The target was a bacterial serine aminopeptidase S33 domain-containing protein.

Target sequence: MEREERVTFPNDQSQILKGVLHYPAGSTFSAAAILCHGMESNKESEKLVALGRALAQKGVLALRFDFACAGESSGKFEEITYSGEVQDLKAAFNHIRRYPARKIGILGSSMGGTVALLFAAEEPRVANLVTIAAPFHPEKITDKLLTREEVENWRRLGHILYHGRRINVSLLDDLKKIDVPGAAKKISCPVLILHGDADETVPVEEAEELYAQLRGPKKIRILKGADHRFSDPSLLTTAMEESLAWMTQHLQ

Starting minibinder sequence: SLVETVYKIRDPVHHEIRAISDAIEKGLGSRKDLEELKRVAEAKMDITMAALYKAEAEEAARQ

Every structure and outcome here was computed by a model rather than measured in an experiment.

Trial 1 introduced E4D+M45Q+E56Q into the starting binder, the first parent. E4, on the binder's first helix, had formed a salt bridge with target R102. On the second helix, M45 had rested against target R98, and E56 had paired with target R97 and R125. The variant's engagement with the target likely faded sharply. The model could not place it reliably. Shortening one acidic side chain and neutralizing another may have undermined the charge pairing, but the three effects could not be separated.

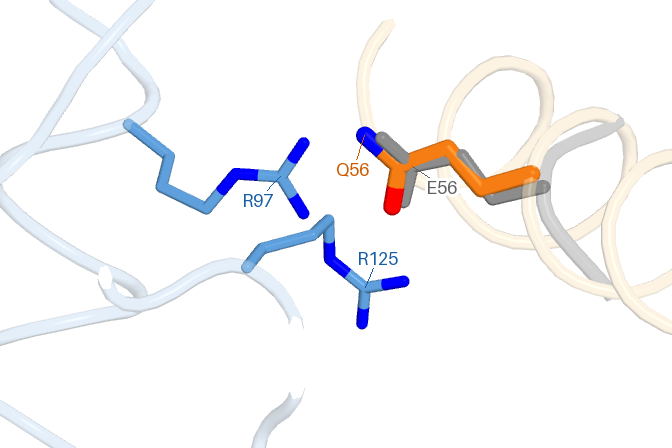
E56Q is overlaid on the parent's pose near target R97 and R125, with the old side chain gray, the new one orange and target residues blue. Here and below, any dashes link polar atoms that lie close in one sampled model; the text counts only contacts that most of the models share.

Trial 2, E4W+E56Y, put aromatic rings in place of the binder glutamates that had paired with target R102 and with R97 and R125. Scored against the target, the variant showed a large predicted loss in affinity, and no dependable bound structure emerged. Aromatic rings can stack against arginine, but here they apparently could not substitute for negative charge.

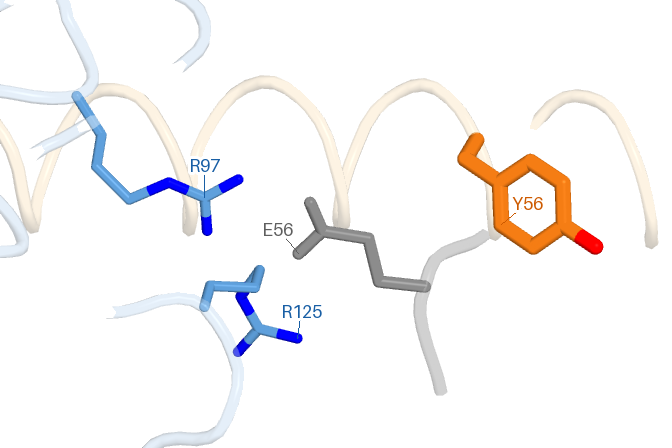
E56Y is overlaid on the parent's pose beside target R97 and R125.

Trial 3 was E4D+E42L+L52K. Besides shortening the partner of target R102, it changed two second-helix residues: E42, which had grazed target R98, and L52, which had grazed R97. In this model, the mutations appeared to leave the binder much worse at binding the target. Its placement became uncertain. Removing an acid and adding a lysine near arginines plausibly spoiled the charge match, although E4D could also have contributed.

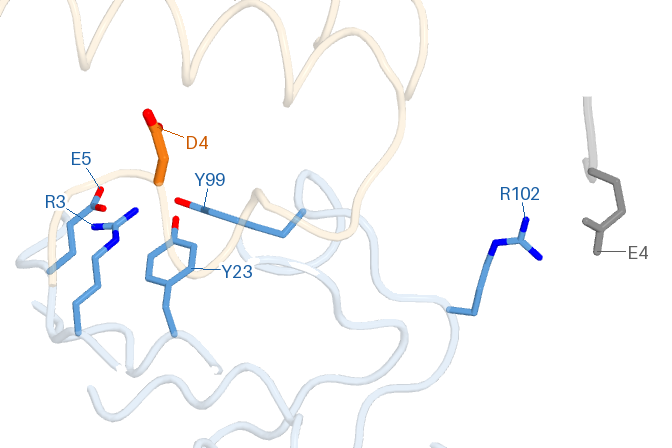
E4D is overlaid on the parent's pose, with target R102 and Y99 among the residues drawn.

Trial 4 made the single mutation E56F, replacing the binder glutamate that had bridged target R97 and R125. When it was put into the binder, predicted affinity fell steeply, and the model found no trustworthy docking arrangement. With nothing else changed, the loss belonged to position 56. The two arginines probably needed a carboxylate, which phenylalanine could not supply.

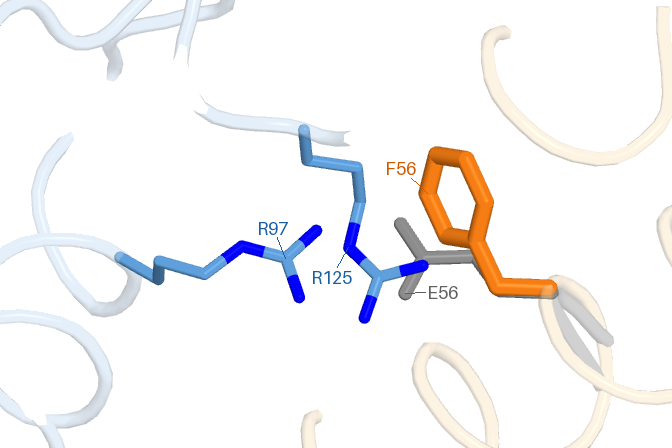
E56F is overlaid on the parent's pose next to target R97 and R125.

Trial 5 combined R18W+M49Q. Binder R18, on the first helix, had reached the target's strands, forming a salt bridge with E5 and a hydrogen bond with Y23 while lying near the like-charged R3. Binder M49 had packed against target R97 and R98. There was reason to expect that the pair made binding much weaker. The bound position could not be established. Losing the salt bridge, losing methionine's nonpolar contact with the arginine stems, or both might have been responsible.

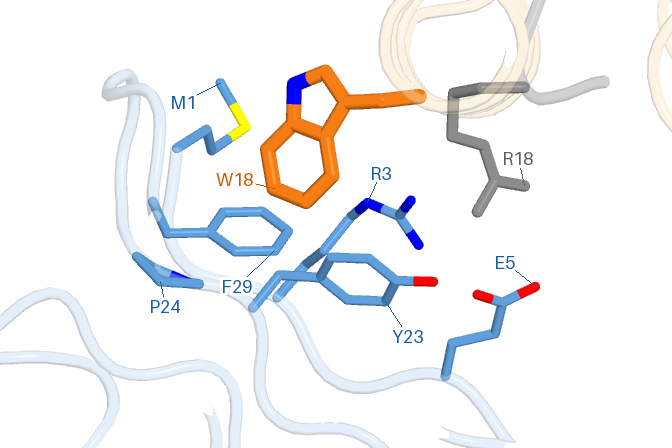
R18W is shown with target residues including R3, E5 and Y23.

Trial 6, R18W+Y53T, again replaced the partner of target E5 and Y23, and also shrank a second-helix tyrosine that had only brushed target N94 and R97. The variant's engagement with the target likely weakened. W18 lay against target R3 and Y23 without the salt bridge, T53 made no lasting contact, and binder Y7 lost its hydrogen bond to target R97. The new packing apparently did not offset these losses. The milder decline also suggested that M49Q had contributed in trial 5.

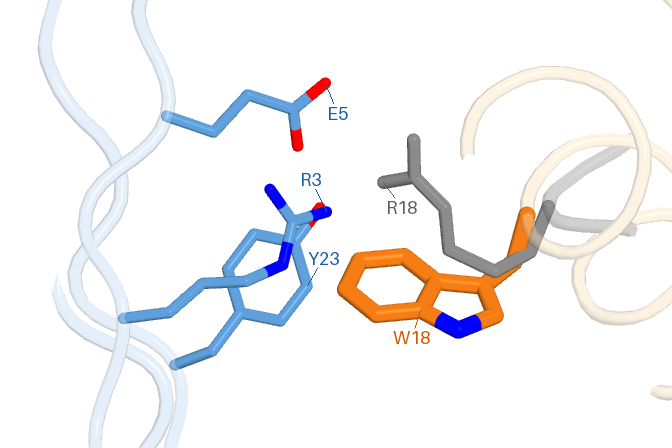
R18W is shown beside target R3, E5 and Y23.

Trial 7 was Y7T+E42A. Binder Y7, on the first helix, had hydrogen-bonded to target R97 and leaned on R102, while E42 had lain at the edge of target R98. Scored against the target, this variant gave a large predicted drop in affinity. Neither new residue kept a steady contact. Binder E4 lost its salt bridge, and binder R10 lost its contact with target P100 and its hydrogen bond to the A101 backbone, although binder Y53 gained one to the backbone of target N94. The ring at position 7 may have steadied its neighbours, but E42A could have shared the blame.

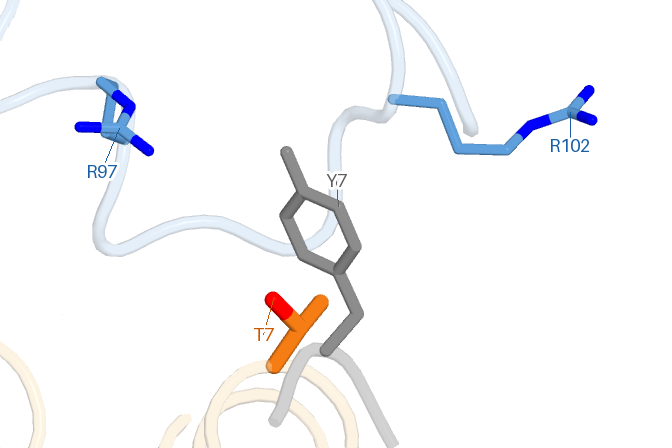
Y7T is shown with target R97 and R102.

Trial 8 introduced R10K+H14F+D46P. Binder R10 had hydrogen-bonded to the backbone of target R97, Y99 and A101 and packed against R98 and P100. Binder H14 had rested on target Y99 and P100, and D46 had formed a salt bridge with target R98. In this model, the combination appeared to leave the binder far poorer at binding, with no reliable placement. Lysine cannot reproduce arginine's spread of hydrogen bonds, and proline both removed a charge and risked distorting the second helix. Either could have explained the result, and the effect of F14 remained unknown.

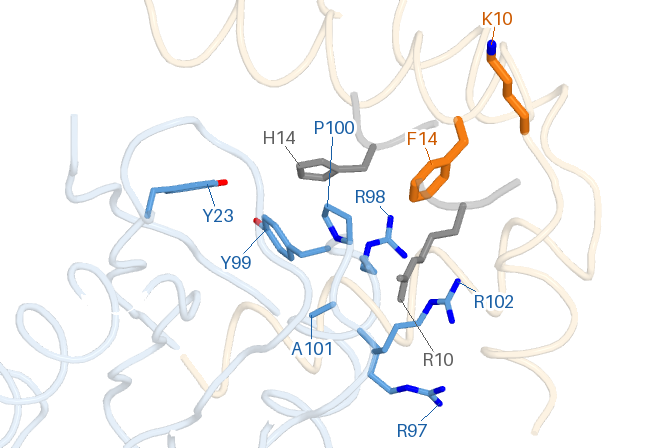
R10K and H14F are overlaid on the parent's pose, with target residues including R97 through R102.

Trial 9 tested Y53D alone, replacing the binder tyrosine that had skimmed target N94 and R97. With this mutation in the binder, predicted affinity rose, and the variant became the parent. D53 formed salt bridges with target R97 and R125, joining E56 one helical turn away. Binder D11 also gained a salt bridge with target R102, and H14 a hydrogen bond to the backbone of target R98, while Y7 lost its bond to R97. Since neutral threonine had made no steady contact from this position, the benefit probably came from charge rather than smaller size.

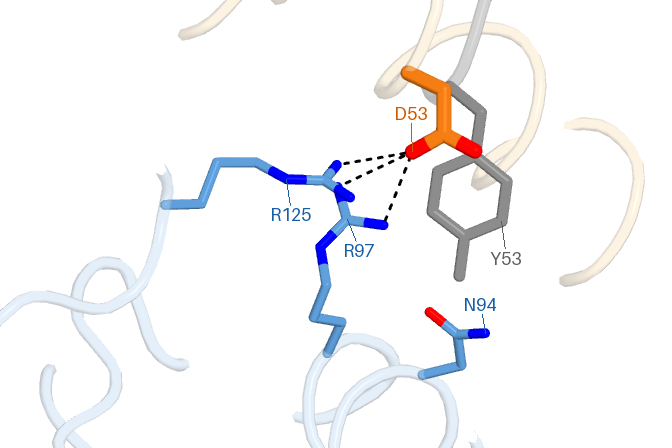
Y53D is shown with target N94, R97 and R125.

Trial 10 added Y7F+S21D to the new parent. Binder Y7 now only packed against target R102, and S21, farther along the first helix, had no stable contact. There was reason to expect that the pair made binding neither stronger nor weaker, and the parent was retained. F7 kept the packing, and D21 stayed clear of the target. The tyrosine hydroxyl seemed dispensable, and an added acid seemed of little use without a partner in reach.

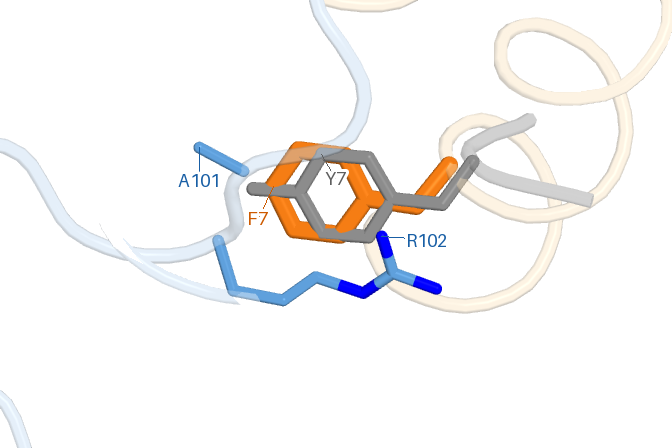
Y7F is shown next to target A101 and R102.

Trial 11, M49Y+L52E, changed the binder methionine lying against target R97 and R98 and the leucine at the fringe of R97. The variant's engagement with the target likely dropped a great deal, and the model could not settle on a complex. An acid near arginine might have seemed suitable, but a rigid tyrosine may have fitted poorly where flexible methionine had been. Position 52 may also have been sensitive to replacement.

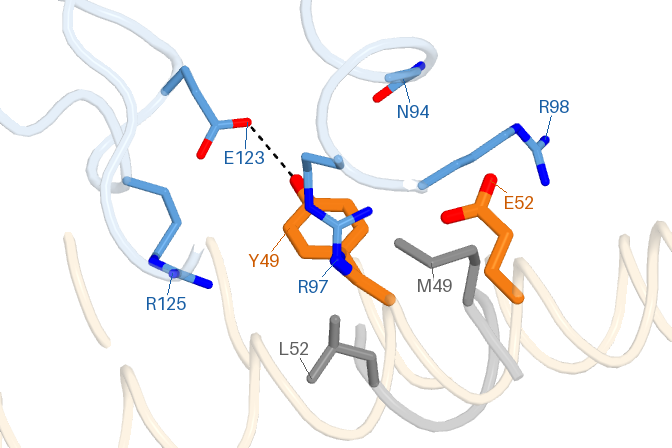
M49Y and L52E are shown with target residues including R97, R98 and R125.

Trial 12 was Y7F+H14Y+E16Q, all on the binder's first helix. Y7 had lain against target R102, H14 had packed on target Y99 and P100 and bonded to the R98 backbone, and E16 had made no lasting contact. Scored against the target, the variant showed essentially no change in predicted affinity and was not kept. F7 and Y14 preserved the packing, though the backbone hydrogen bond disappeared, and Q16 remained out of contact. Both ring positions appeared to tolerate a related side chain.

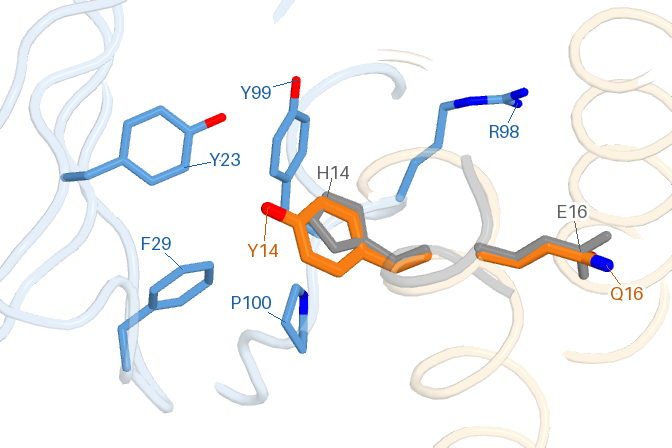
H14Y and E16Q are shown with target residues including R98, Y99 and P100.

Trial 13 combined Y7F+P12A, altering the binder ring beside target R102 and a first-helix proline with no steady target contact. In this model, the pair appeared to leave the binder better at binding, and both mutations entered the parent. F7 still rested on R102, A12 stayed off the target, and binder R10 gained packing against target Y99. Y7F had brought no gain in its two earlier combinations, so alanine may have helped by making the helix more regular, although P12A was never tested alone.

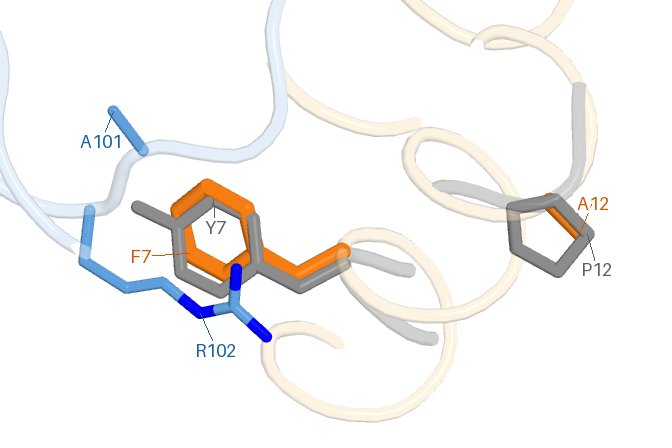
Y7F and P12A are shown with target A101 and R102.

Trial 14, E4R+D11N+E56N, replaced three binder acids. E4 and D11 had both paired with target R102, D11 had also touched P100, and E56 had paired with R97 and R125. When these mutations were introduced, predicted affinity fell sharply. R4 found no steady partner, N11 kept only the P100 contact, and N56 made just glancing contact with its two arginines. A salt bridge that the parent had between binder E42 and target R98 vanished too. Stripping so much negative charge from a binder facing arginines was the likely cause.

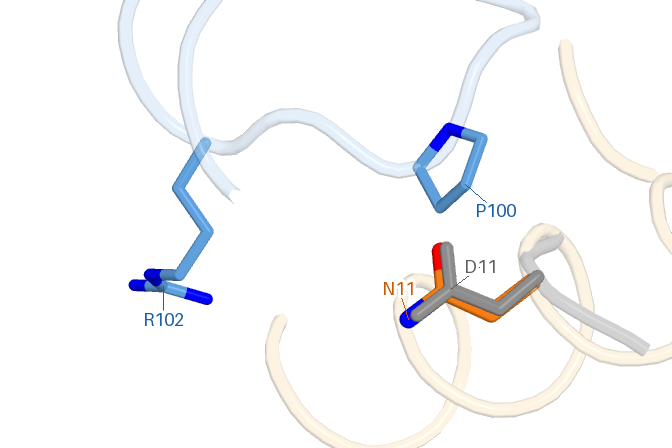
D11N is shown beside target P100 and R102.

Trial 15 was E4W+M45H, changing the binder's salt-bridge partner for target R102 and the methionine resting on target R98. There was reason to expect that this made binding far weaker. No credible bound arrangement was found. Tryptophan could not pair by charge, and histidine may have fitted the arginine stem poorly. Every replacement of E4 had accompanied a large predicted loss, but always alongside other mutations.

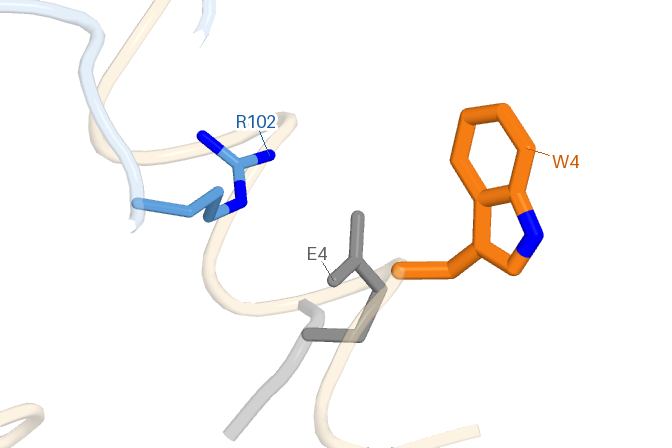
E4W is overlaid on the parent's pose near target R102.

Trial 16 made the single mutation L52Y, at a binder position that had only lightly touched target R97. The variant's engagement with the target likely diminished greatly. Yet Y52 packed against R97, and the contacts did not explain the decline. Together with the lysine and glutamate variants, this suggested that leucine suited the position for reasons beyond direct contact.

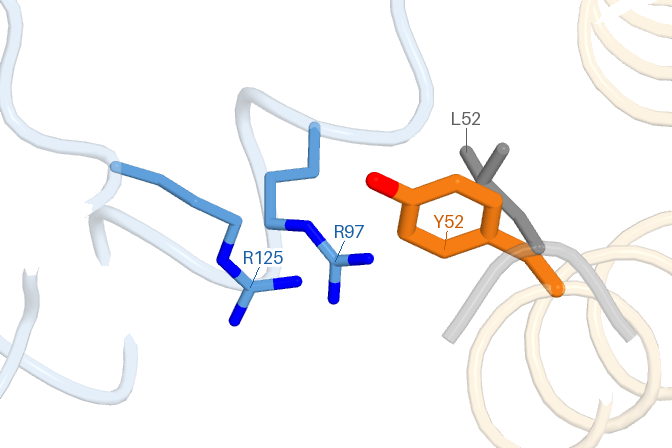
L52Y is shown with target R97 and R125.

Trial 17 introduced V6L+H14Y+A51L. Binder H14 had packed against target Y99 and P100, whereas V6 and A51, one on each helix, had no steady target contact. Scored against the target, the variant showed a predicted gain in affinity and became the parent. Y14 kept the packing, and neither leucine engaged the target. Binder R10 no longer lay close to the like-charged target R102, but the salt bridges from binder D11 and E42 were lost. The contacts gave no clear explanation. Since H14Y had brought no gain in trial 12, the leucines may have stabilized the binder itself, though no mutation was isolated.

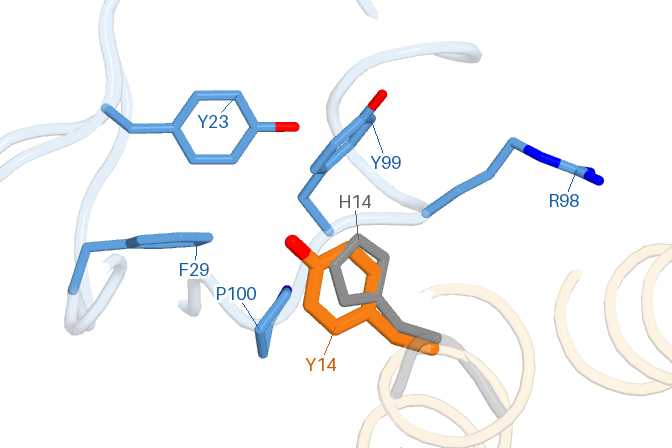
H14Y is shown with target residues including Y99 and P100.

Trial 18 tested E56D, shortening the binder side chain that paired with target R97 and R125 while keeping its charge. In this model, the mutation appeared to leave the binder worse at binding, and the parent was kept. D56 still formed both salt bridges, perhaps with poorer geometry. The decline was milder than in variants with an uncharged residue here, suggesting that charge mattered most and glutamate's reach added to it.

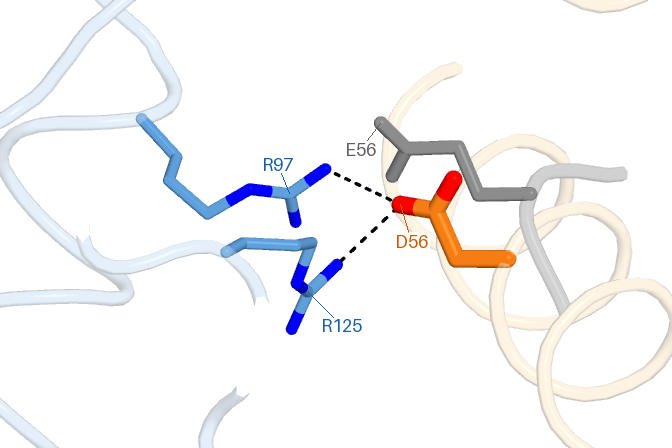
E56D is shown beside target R97 and R125.

The best design was therefore that of trial 17, carrying V6L+Y7F+P12A+H14Y+A51L+Y53D. It was predicted to bind far better than the starting design, with a confidently modelled interface.

Final binder sequence: SLVETLFKIRDAVYHEIRAISDAIEKGLGSRKDLEELKRVAEAKMDITMALLDKAEAEEAARQ

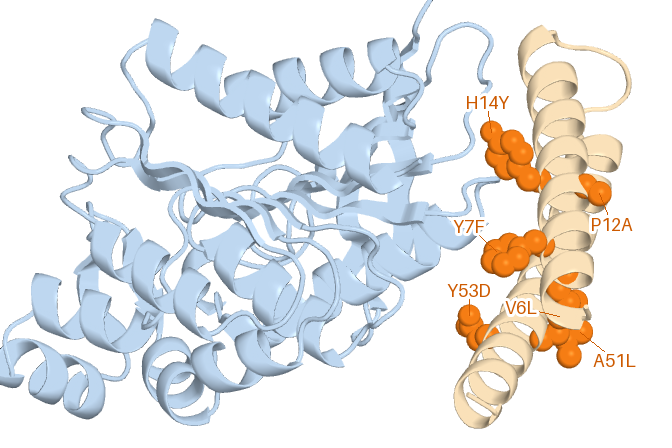
The whole final complex is shown with the target pale blue, the binder pale orange and the side chains that differ from the start as orange spheres.

Against this arginine-rich surface, the predictions favored acids placed within reach of specific partners. The clearest evidence was for binder D53 and E56 facing target R97 and R125, with glutamate preferred to aspartate at 56. The best design also kept E4 against target R102 and D46 against R98, although these were only ever changed in combination.

Around those charges, the predictions favored retaining binder R10 to bond with the backbone of target R97, Y99 and A101, and R18 to pair with target E5. The preferred packing came from an aromatic ring at binder position 7 against target R102, tyrosine or histidine at 14 against Y99 and P100, and flexible methionines at 45 and 49 along R98, with M49 also reaching R97. Away from the target, alanine at binder position 12 and leucines at 6 and 51 accompanied predicted gains, possibly by supporting the fold.

The predictions argued against neutralizing or reversing the interface acids, exchanging them for aromatic rings, and probably placing proline within a helix. They also disfavored replacing binder L52, where even added contact with the target came with much weaker predicted binding.